# Mutating a minibinder against a Bacillales SH3b domain-containing protein

Target sequence: MFKKVALSIASVAVAGTVLFAGQSVTEAKFYPVQKTGSGLDLRTTPTINGLRTESNIPDGTQLWLYCYVNGESYMGTKVWDYVDDNGYSGEVDYGYAPDYFIKTGSSKPVVGYCSF

Starting binder sequence: GLSEAEIVARGRRNIAIMREIKAAGLPGMPDDTVFEVKFASGEEIEITAAELRQETIDVLFALPRLPNVPKEEKRQLMTELFALKRVVFPGDQ

A model of the two together, with the target as the first chain:
């Protein structure tokens, strides 16, 4: 049976004046690349041989981490992070990287699952 | 298809709708739930939970590929869309 639910939206985001009802919803943060030695590639799929969207991002580079998926196992974990490269080589590129190479401070995901 | 501006506007609209769903205690409603949404502008729409989820997925897929949208705007929208979608549609895990 259909359920109808009424919602009233108090803000007009398009007009540039936005009343956010007191909540930031972001969990994403910058995390540095680690342990690559020679640089990190970002991939279009969460697989070691997936097509690259970016290459050779140096250790220490700050990436914006959005969400995670499970993919090909690498270094004992299947966790891959979906990140943007913060414009490392010009325009912002998005892609997957093994969580092993992202210094989150945890072997478990620190962000929510990607819902693609 | 939609223009870049229309995709961004849809993302902002869906953020606003999902924020209200969260604030109203309504995350996790069945796919066939019809949200009757009234905006401050006076605009009114109906959108099902399934349509809202799919439109949000479509925006998340398109945003990284929009060459003329500033990177900070894409990051803001991507961040908010992922965060809200995870809360509002928790069964997607």
């Amino acid at each position: 049976m259909f359920k109808k639910v009424a919602l009233s939206i108090a803000s007009v985001a398009v007009a540039g004046t936005v009343l956010f009802a007191g909540q930031s919803v972001t969990e994403a943060k910058f995390y540095p690349v680690q342990k690559t030695g020679s640089g990190l590639d970002l991939r279009t799929t969460p697989t070691i041989n997936g097509l690259r969207t970016e290459s050779n991002i140096p250790d220490g580079t700050q990436l914006w981490l959005y969400c995670y998926v499970n993919g090909e196992s690498y270094m004992g974990t299947k966790v891959w992070d979906y990140v943007d490269d913060n414009g490392y080589s010009g325009e912002v590129d998005y892609g997957y990287a093994p969580d092993y190479f992202i210094k989150t401070g945890s072997s478990k995901p620190v962000v929510g699952y990607c819902s693609f | 298809g939609l223009s870049e501006a229309e995709i961004v506007a849809r993302g902002r609209r869906n953020i606003a709708i999902m924020r209200e769903i969260k604030a109203a205690g309504l995350p996790g409603m069945p796919d066939d739930t019809v949200f009757e949404v009234k905006f401050a502008s006076g605009e009114e729409i109906e959108i099902t939970a399934a349509e809202l989820r799919q439109e949000t997925i479509d925006v998340l897929f398109a945003l990284p590929r929009l060459p003329n949208v500033p990177k900070e705007e894409k990051r803001q929208l991507m961040t908010e869309l992922f965060a809200l979608k995870r809360v509002v549609f928790p069964g997607d895990q």

The site on this SH3b domain-containing protein has two parts. Binder strand 1 pairs with the backbone of target K3 to I9, while binder helices 2 and 3 cover a largely aromatic surface including target W64, Y66, Y94 and F116. All structures and binding outcomes here are computed predictions, not measurements.

Each mutant is made from, and compared with, the best binder so far, called the parent. Residues belong to the binder unless marked as the target's.

## F61R

Q: F61, in helix 2, has no lasting contact with the target. What does arginine do here?

A: Predicted affinity increases, and this mutant becomes the parent. R61 rests against target F116, while D32 leaves target F2. Arginine may suit the spot because its flat, charged tip can interact with an aromatic ring while tolerating water.

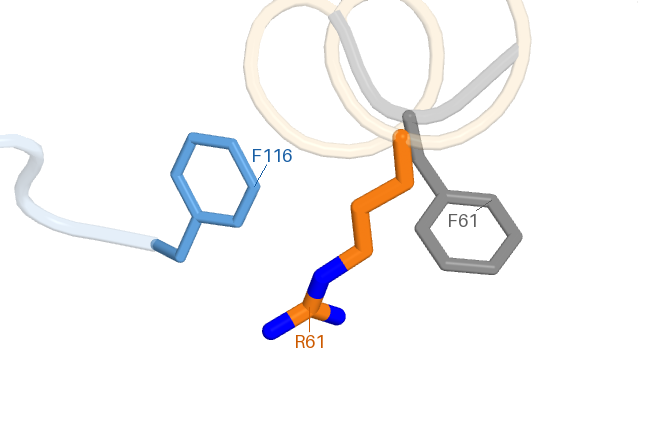
F61R beside target F116, with the old side chain gray, the new one orange and the target blue. In every panel, a dashed line is a polar contact in that particular model; the discussion ignores those that don't recur across predictions.

## A24R, K71P and Q76N

Q: A24, in helix 1, lacks a steady partner. In helix 3, K71 hydrogen-bonds to target N86 and touches target V92, and Q76 touches target V18. How does the triple mutant fare?

A: All three mutations are kept, as predicted affinity increases. R24 hydrogen-bonds to the backbone of target A6 and touches target L7. P71 retains only target V92, N76 grazes target G16, and D92 gains a hydrogen bond to target S115. The added bonds may help, but no mutation is isolated.

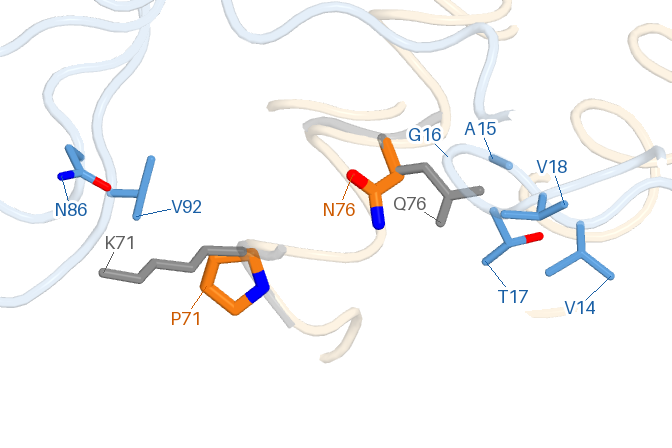
K71P and Q76N with target G16, V18, N86 and V92.

## K85N and R86Q

Q: In helix 3, K85 hydrogen-bonds to target S115, including its backbone, and R86 lies against target G112. What if both become neutral amides?

A: Predicted affinity decreases, so the parent stays. Q86 adds a hydrogen bond to the backbone of target Y113, but N85 keeps only part of the bonding to target S115, and D92 loses its bond there. Shorter reach or lost positive charge may be responsible.

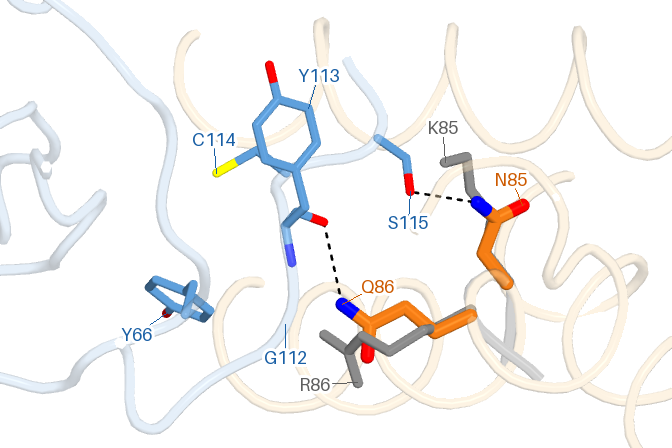
K85N and R86Q with target G112, Y113 and S115.

## N76R and R86Q

Q: N76 grazes target G16, and R86 contacts target G112. What follows when helix 3 gains one arginine and loses another?

A: The mutant is dropped because predicted affinity decreases. R76 finds no stable partner, and Q86 only brushes target G112. Net charge is unchanged, suggesting that an arginine's placement matters.

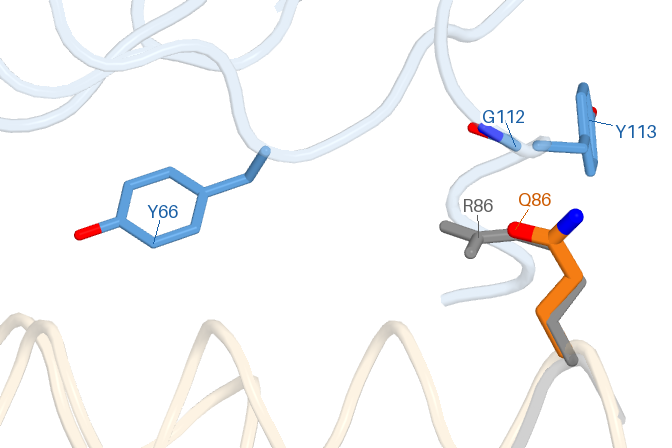
R86Q with target Y66, G112 and Y113.

## K38Y

Q: K38, in strand 1, forms backbone hydrogen bonds with target L7 and I9. Does tyrosine make a difference?

A: Predicted affinity is about the same, and K38 stays. The backbone bonds persist, probably because they depend little on the side chain. Elsewhere, E46 gains a salt bridge to target K4, while some contacts with target L7 and S115 disappear.

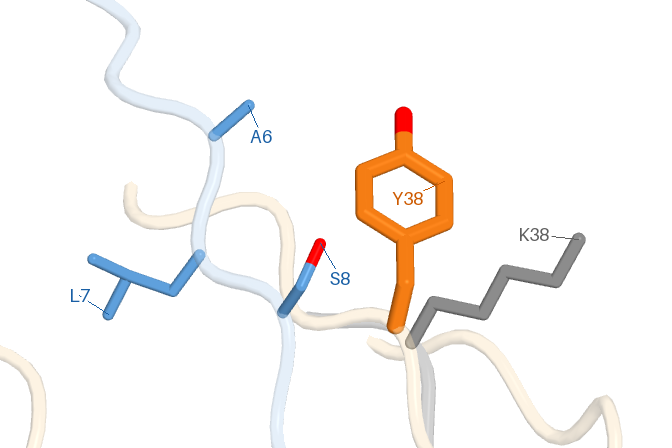
K38Y with target A6, L7 and S8.

## F35Y

Q: F35, in strand 1, sits against target V5 and L7. What does adding a hydroxyl do?

A: It leaves predicted affinity essentially unchanged, and the parent stands. Y35 touches the same two residues, so the ring probably supplies the packing in both cases.

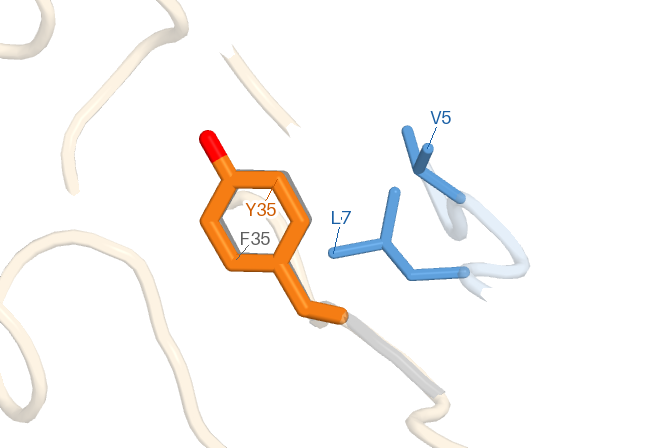
F35Y with target V5 and L7.

## F39P, P64V and T79A

Q: F39 in strand 1 touches target I9, P64 in helix 2 touches target Y94, and T79 in helix 3 hydrogen-bonds to target W64. What happens when all three change?

A: Predicted affinity decreases sharply, and the mutant is discarded. It cannot be placed reliably on the target. Proline may disrupt strand pairing, and alanine lacks threonine's hydroxyl, but the three effects cannot be separated.

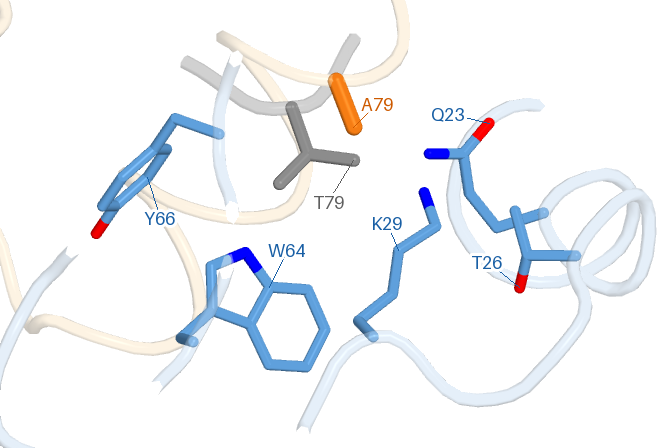
T79A with target residues including W64 and Y66.

## R75V

Q: R75, in helix 3, lies against target F30, W64 and Y66, forms a salt bridge with target D84 and hydrogen-bonds to target N86. How does valine compare?

A: This one mutation brings a large decrease in predicted affinity, so R75 stays. No dependable binding arrangement emerges. Short, uncharged valine presumably cannot both cover the rings and reach the polar partners.

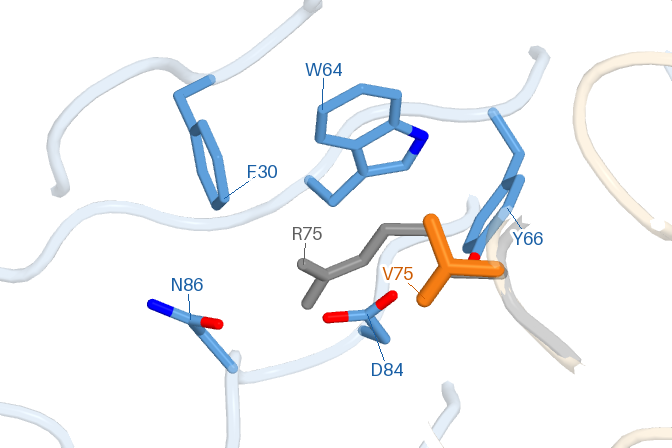
R75V laid onto the parent's pose, with target F30, W64, Y66, D84 and N86.

## I57V, E80K and R86E

Q: I57 in helix 2 touches target F116, while E80 and R86 in helix 3 touch target A15 and G112, respectively. What comes of one trimmed side chain and two reversed charges?

A: Predicted affinity decreases greatly, and none is kept. V57 and E86 make only glancing contacts, K80 has no steady partner, and E36 stops packing against target K4. Looser packing and altered charge could both contribute.

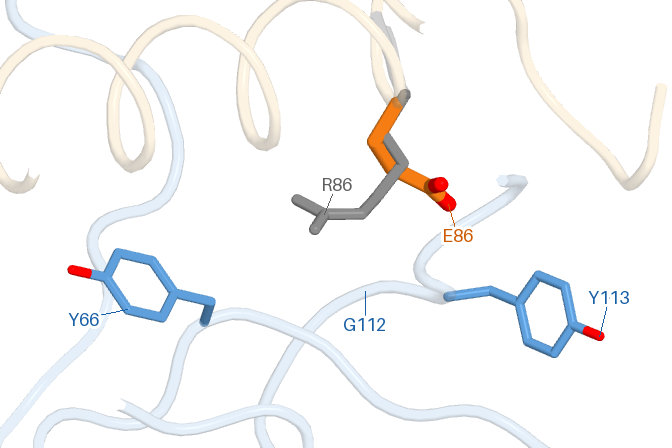
R86E with target Y66, G112 and Y113.

## R12A and K74E

Q: R12, in helix 1, has no regular target contact, and K74, in helix 3, brushes target Y94. What is the effect of replacing both positive residues?

A: The parent remains, because predicted affinity decreases steeply. Yet A12 touches target A15, and E74 packs against and hydrogen-bonds to target Y94. K85 does lose a bond to target S115, but the contacts do not readily explain so large a drop.

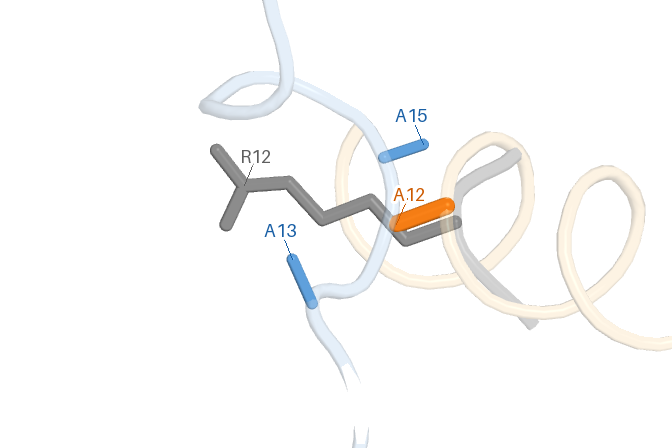
R12A with target A13 and A15.

## I17M and F35I

Q: I17, in helix 1, grazes target L7 and I9, and F35 contacts target V5 and L7. How do different hydrophobic shapes fare?

A: Predicted affinity holds roughly level, and neither mutation is adopted. M17 settles against target I9. I35 keeps target L7 but loses target V5, which L26 now touches, so gains and losses may cancel.

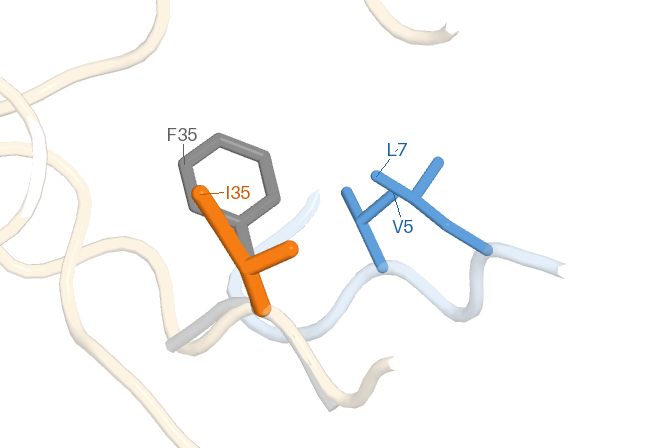
F35I with target V5 and L7.

## M18L and F35Y

Q: M18, in helix 1, has no steady target partner, while F35 rests on target V5 and L7. What do leucine and tyrosine do together?

A: Predicted affinity increases, making this the new parent. L18 stays off the interface, and Y35 keeps the same partners. In helix 2, I57, L60 and P64 gain contacts with target S115, F116 and Y82, respectively, though D92 loses a backbone bond to target S115. Since F35Y alone is neutral, M18L probably matters, by itself or with Y35, perhaps by adjusting the binder's internal packing.

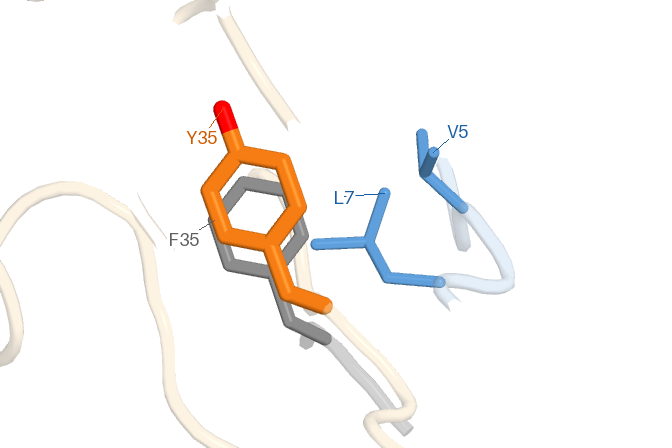
F35Y with target V5 and L7.

## K74V

Q: K74 makes only light contact with target Y94. What happens with a small hydrophobic residue here?

A: There is a decrease in predicted affinity, and K74 is retained. V74 packs against target Y94, but P64 loses target Y82. Together with the mutant containing K74E, this hints that positive charge matters more here than closer contact.

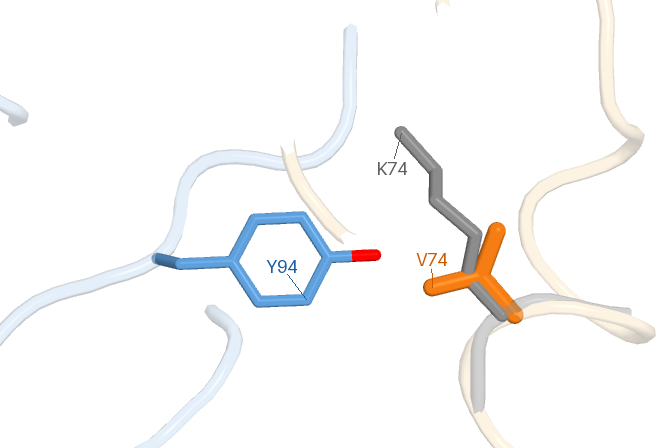
K74V with target Y94.

## L77V

Q: L77, in helix 3, makes no persistent contact with the target. What does shortening it do?

A: Predicted affinity decreases substantially, so leucine stays. V77 also lacks a target partner, but I57 and L60 lose target F116, and P64 loses target Y82. Valine, smaller and less suited to helices, may disturb the packing that positions helix 2.

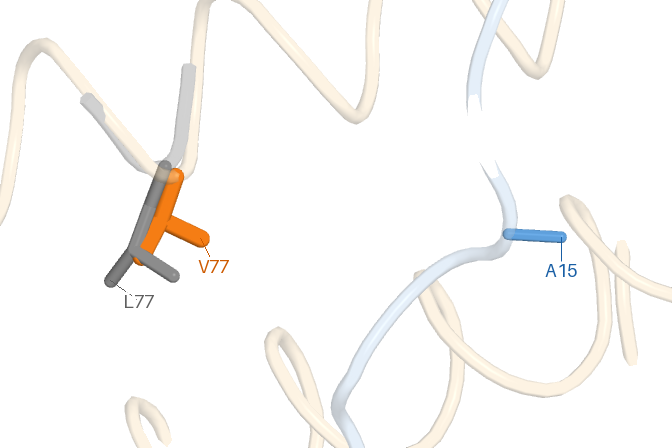
L77V with target A15.

## Q93F

Q: Q93, at the binder's C terminus, hydrogen-bonds to target Y68. How does an aromatic ring compare?

A: With phenylalanine, predicted affinity decreases, and the mutant is set aside. F93 lies against target Y113 instead. That packing apparently fails to make up for the lost hydrogen bond.

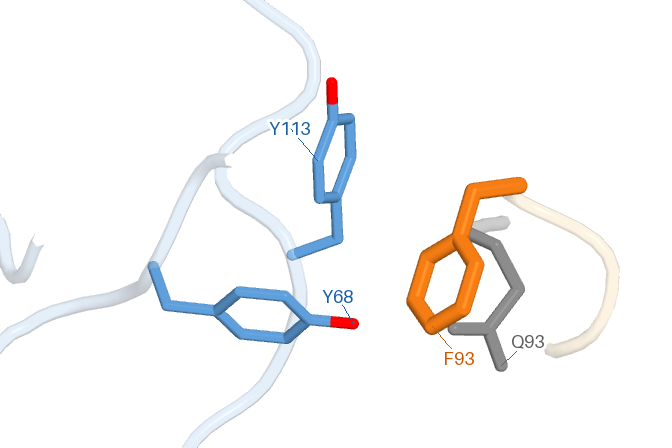
Q93F with target Y68 and Y113.

## L26Q, D32Y and K74R

Q: Loop residue L26 grazes target V5 and L7, loop residue D32 contacts target F2 in this parent, and K74 brushes target Y94. What do these replacements bring?

A: Predicted affinity hardly moves, leaving the parent in place. R74 hydrogen-bonds to target Y94, while Q26 and Y32 only skim the target's N-terminal segment. This fits a preference for positive charge at position 74, though opposing effects could be hidden.

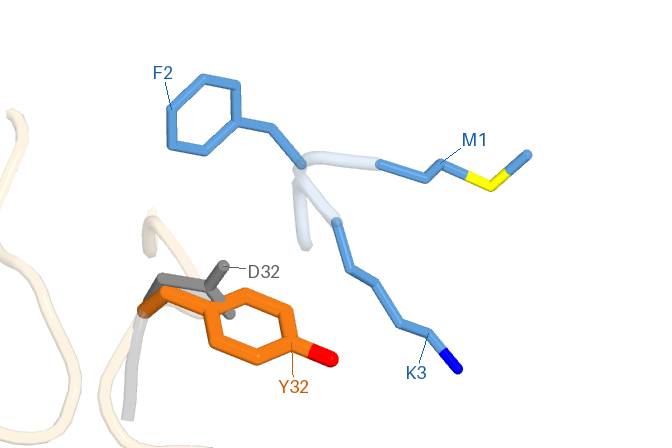
D32Y with target M1, F2 and K3.

## P71M and R75V

Q: In helix 3, P71 touches target V92, and R75 engages target F30, W64, Y66, D84 and N86. What results from methionine and valine?

A: Predicted affinity decreases sharply, and both mutations are rejected. The binder's placement is too uncertain to assign contacts. R75V alone does the same to an earlier parent, so losing arginine is the likely cause.

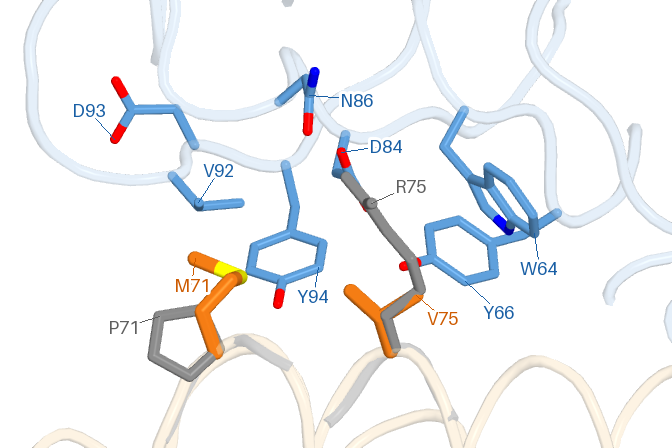
P71M and R75V laid onto the parent's pose, with target W64, Y66, D84, N86 and V92.

## K38R

Q: K38 pairs through its backbone with target L7 and I9. Does another positive side chain change anything?

A: Predicted affinity stays much the same, and the parent is kept. R38 makes the same backbone bonds. As with K38Y, the backbone seems to do the work.

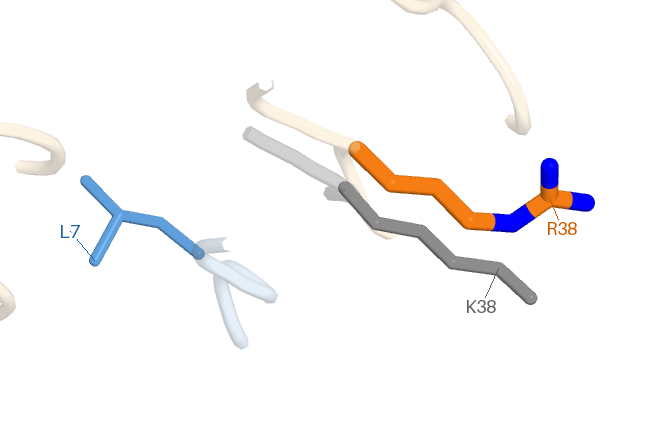
K38R with target L7.

## The resulting binder

The best design is the M18L and F35Y mutant, which also inherits A24R, F61R, K71P and Q76N. Its predicted affinity is far higher than the starting binder's, and its interface is modelled with confidence.

Final sequence: GLSEAEIVARGRRNIAILREIKARGLPGMPDDTVYEVKFASGEEIEITAAELRQETIDVLRALPRLPNVPPEEKRNLMTELFALKRVVFPGDQ

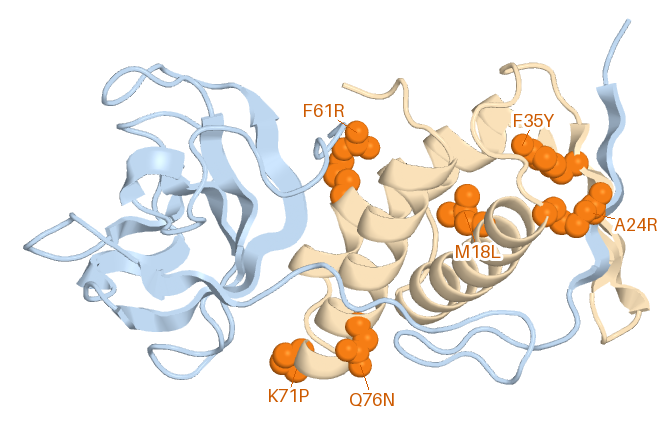
The final complex, with the target pale blue, the binder pale orange and side chains that differ from the start as orange spheres.

## What this target wants from a binder

The predictions favor a strand whose backbone, at V34, E36, K38 and the adjoining A40, pairs with target K3 to I9. Hydrophobic side chains at 21, 35, 37 and 39 cover target V5, L7 and I9, and acidic E36 meets target K4. Position 38 accepts lysine, arginine or tyrosine.

On the aromatic surface, they most clearly favor R75, which combines ring packing with a salt bridge to target D84. Hydrophobic M78 and F82 cover target Y66, while polar T79, K85 and Q93 supply hydrogen bonds. Arginine suits position 61, beside target F116. Positive residues also appear preferable at 74 and 86, although R86 is never mutated alone. R24, P71 and N76 are supported only as a group. Outside the interface, leucine is favored at 77 and probably at 18.

The predictions argue against valine at 74, 75 or 77, phenylalanine at 93 and, less certainly, proline in the pairing strand or acidic residues at 74 and 86. An added contact does not by itself raise predicted affinity, and a residue that makes none can still matter.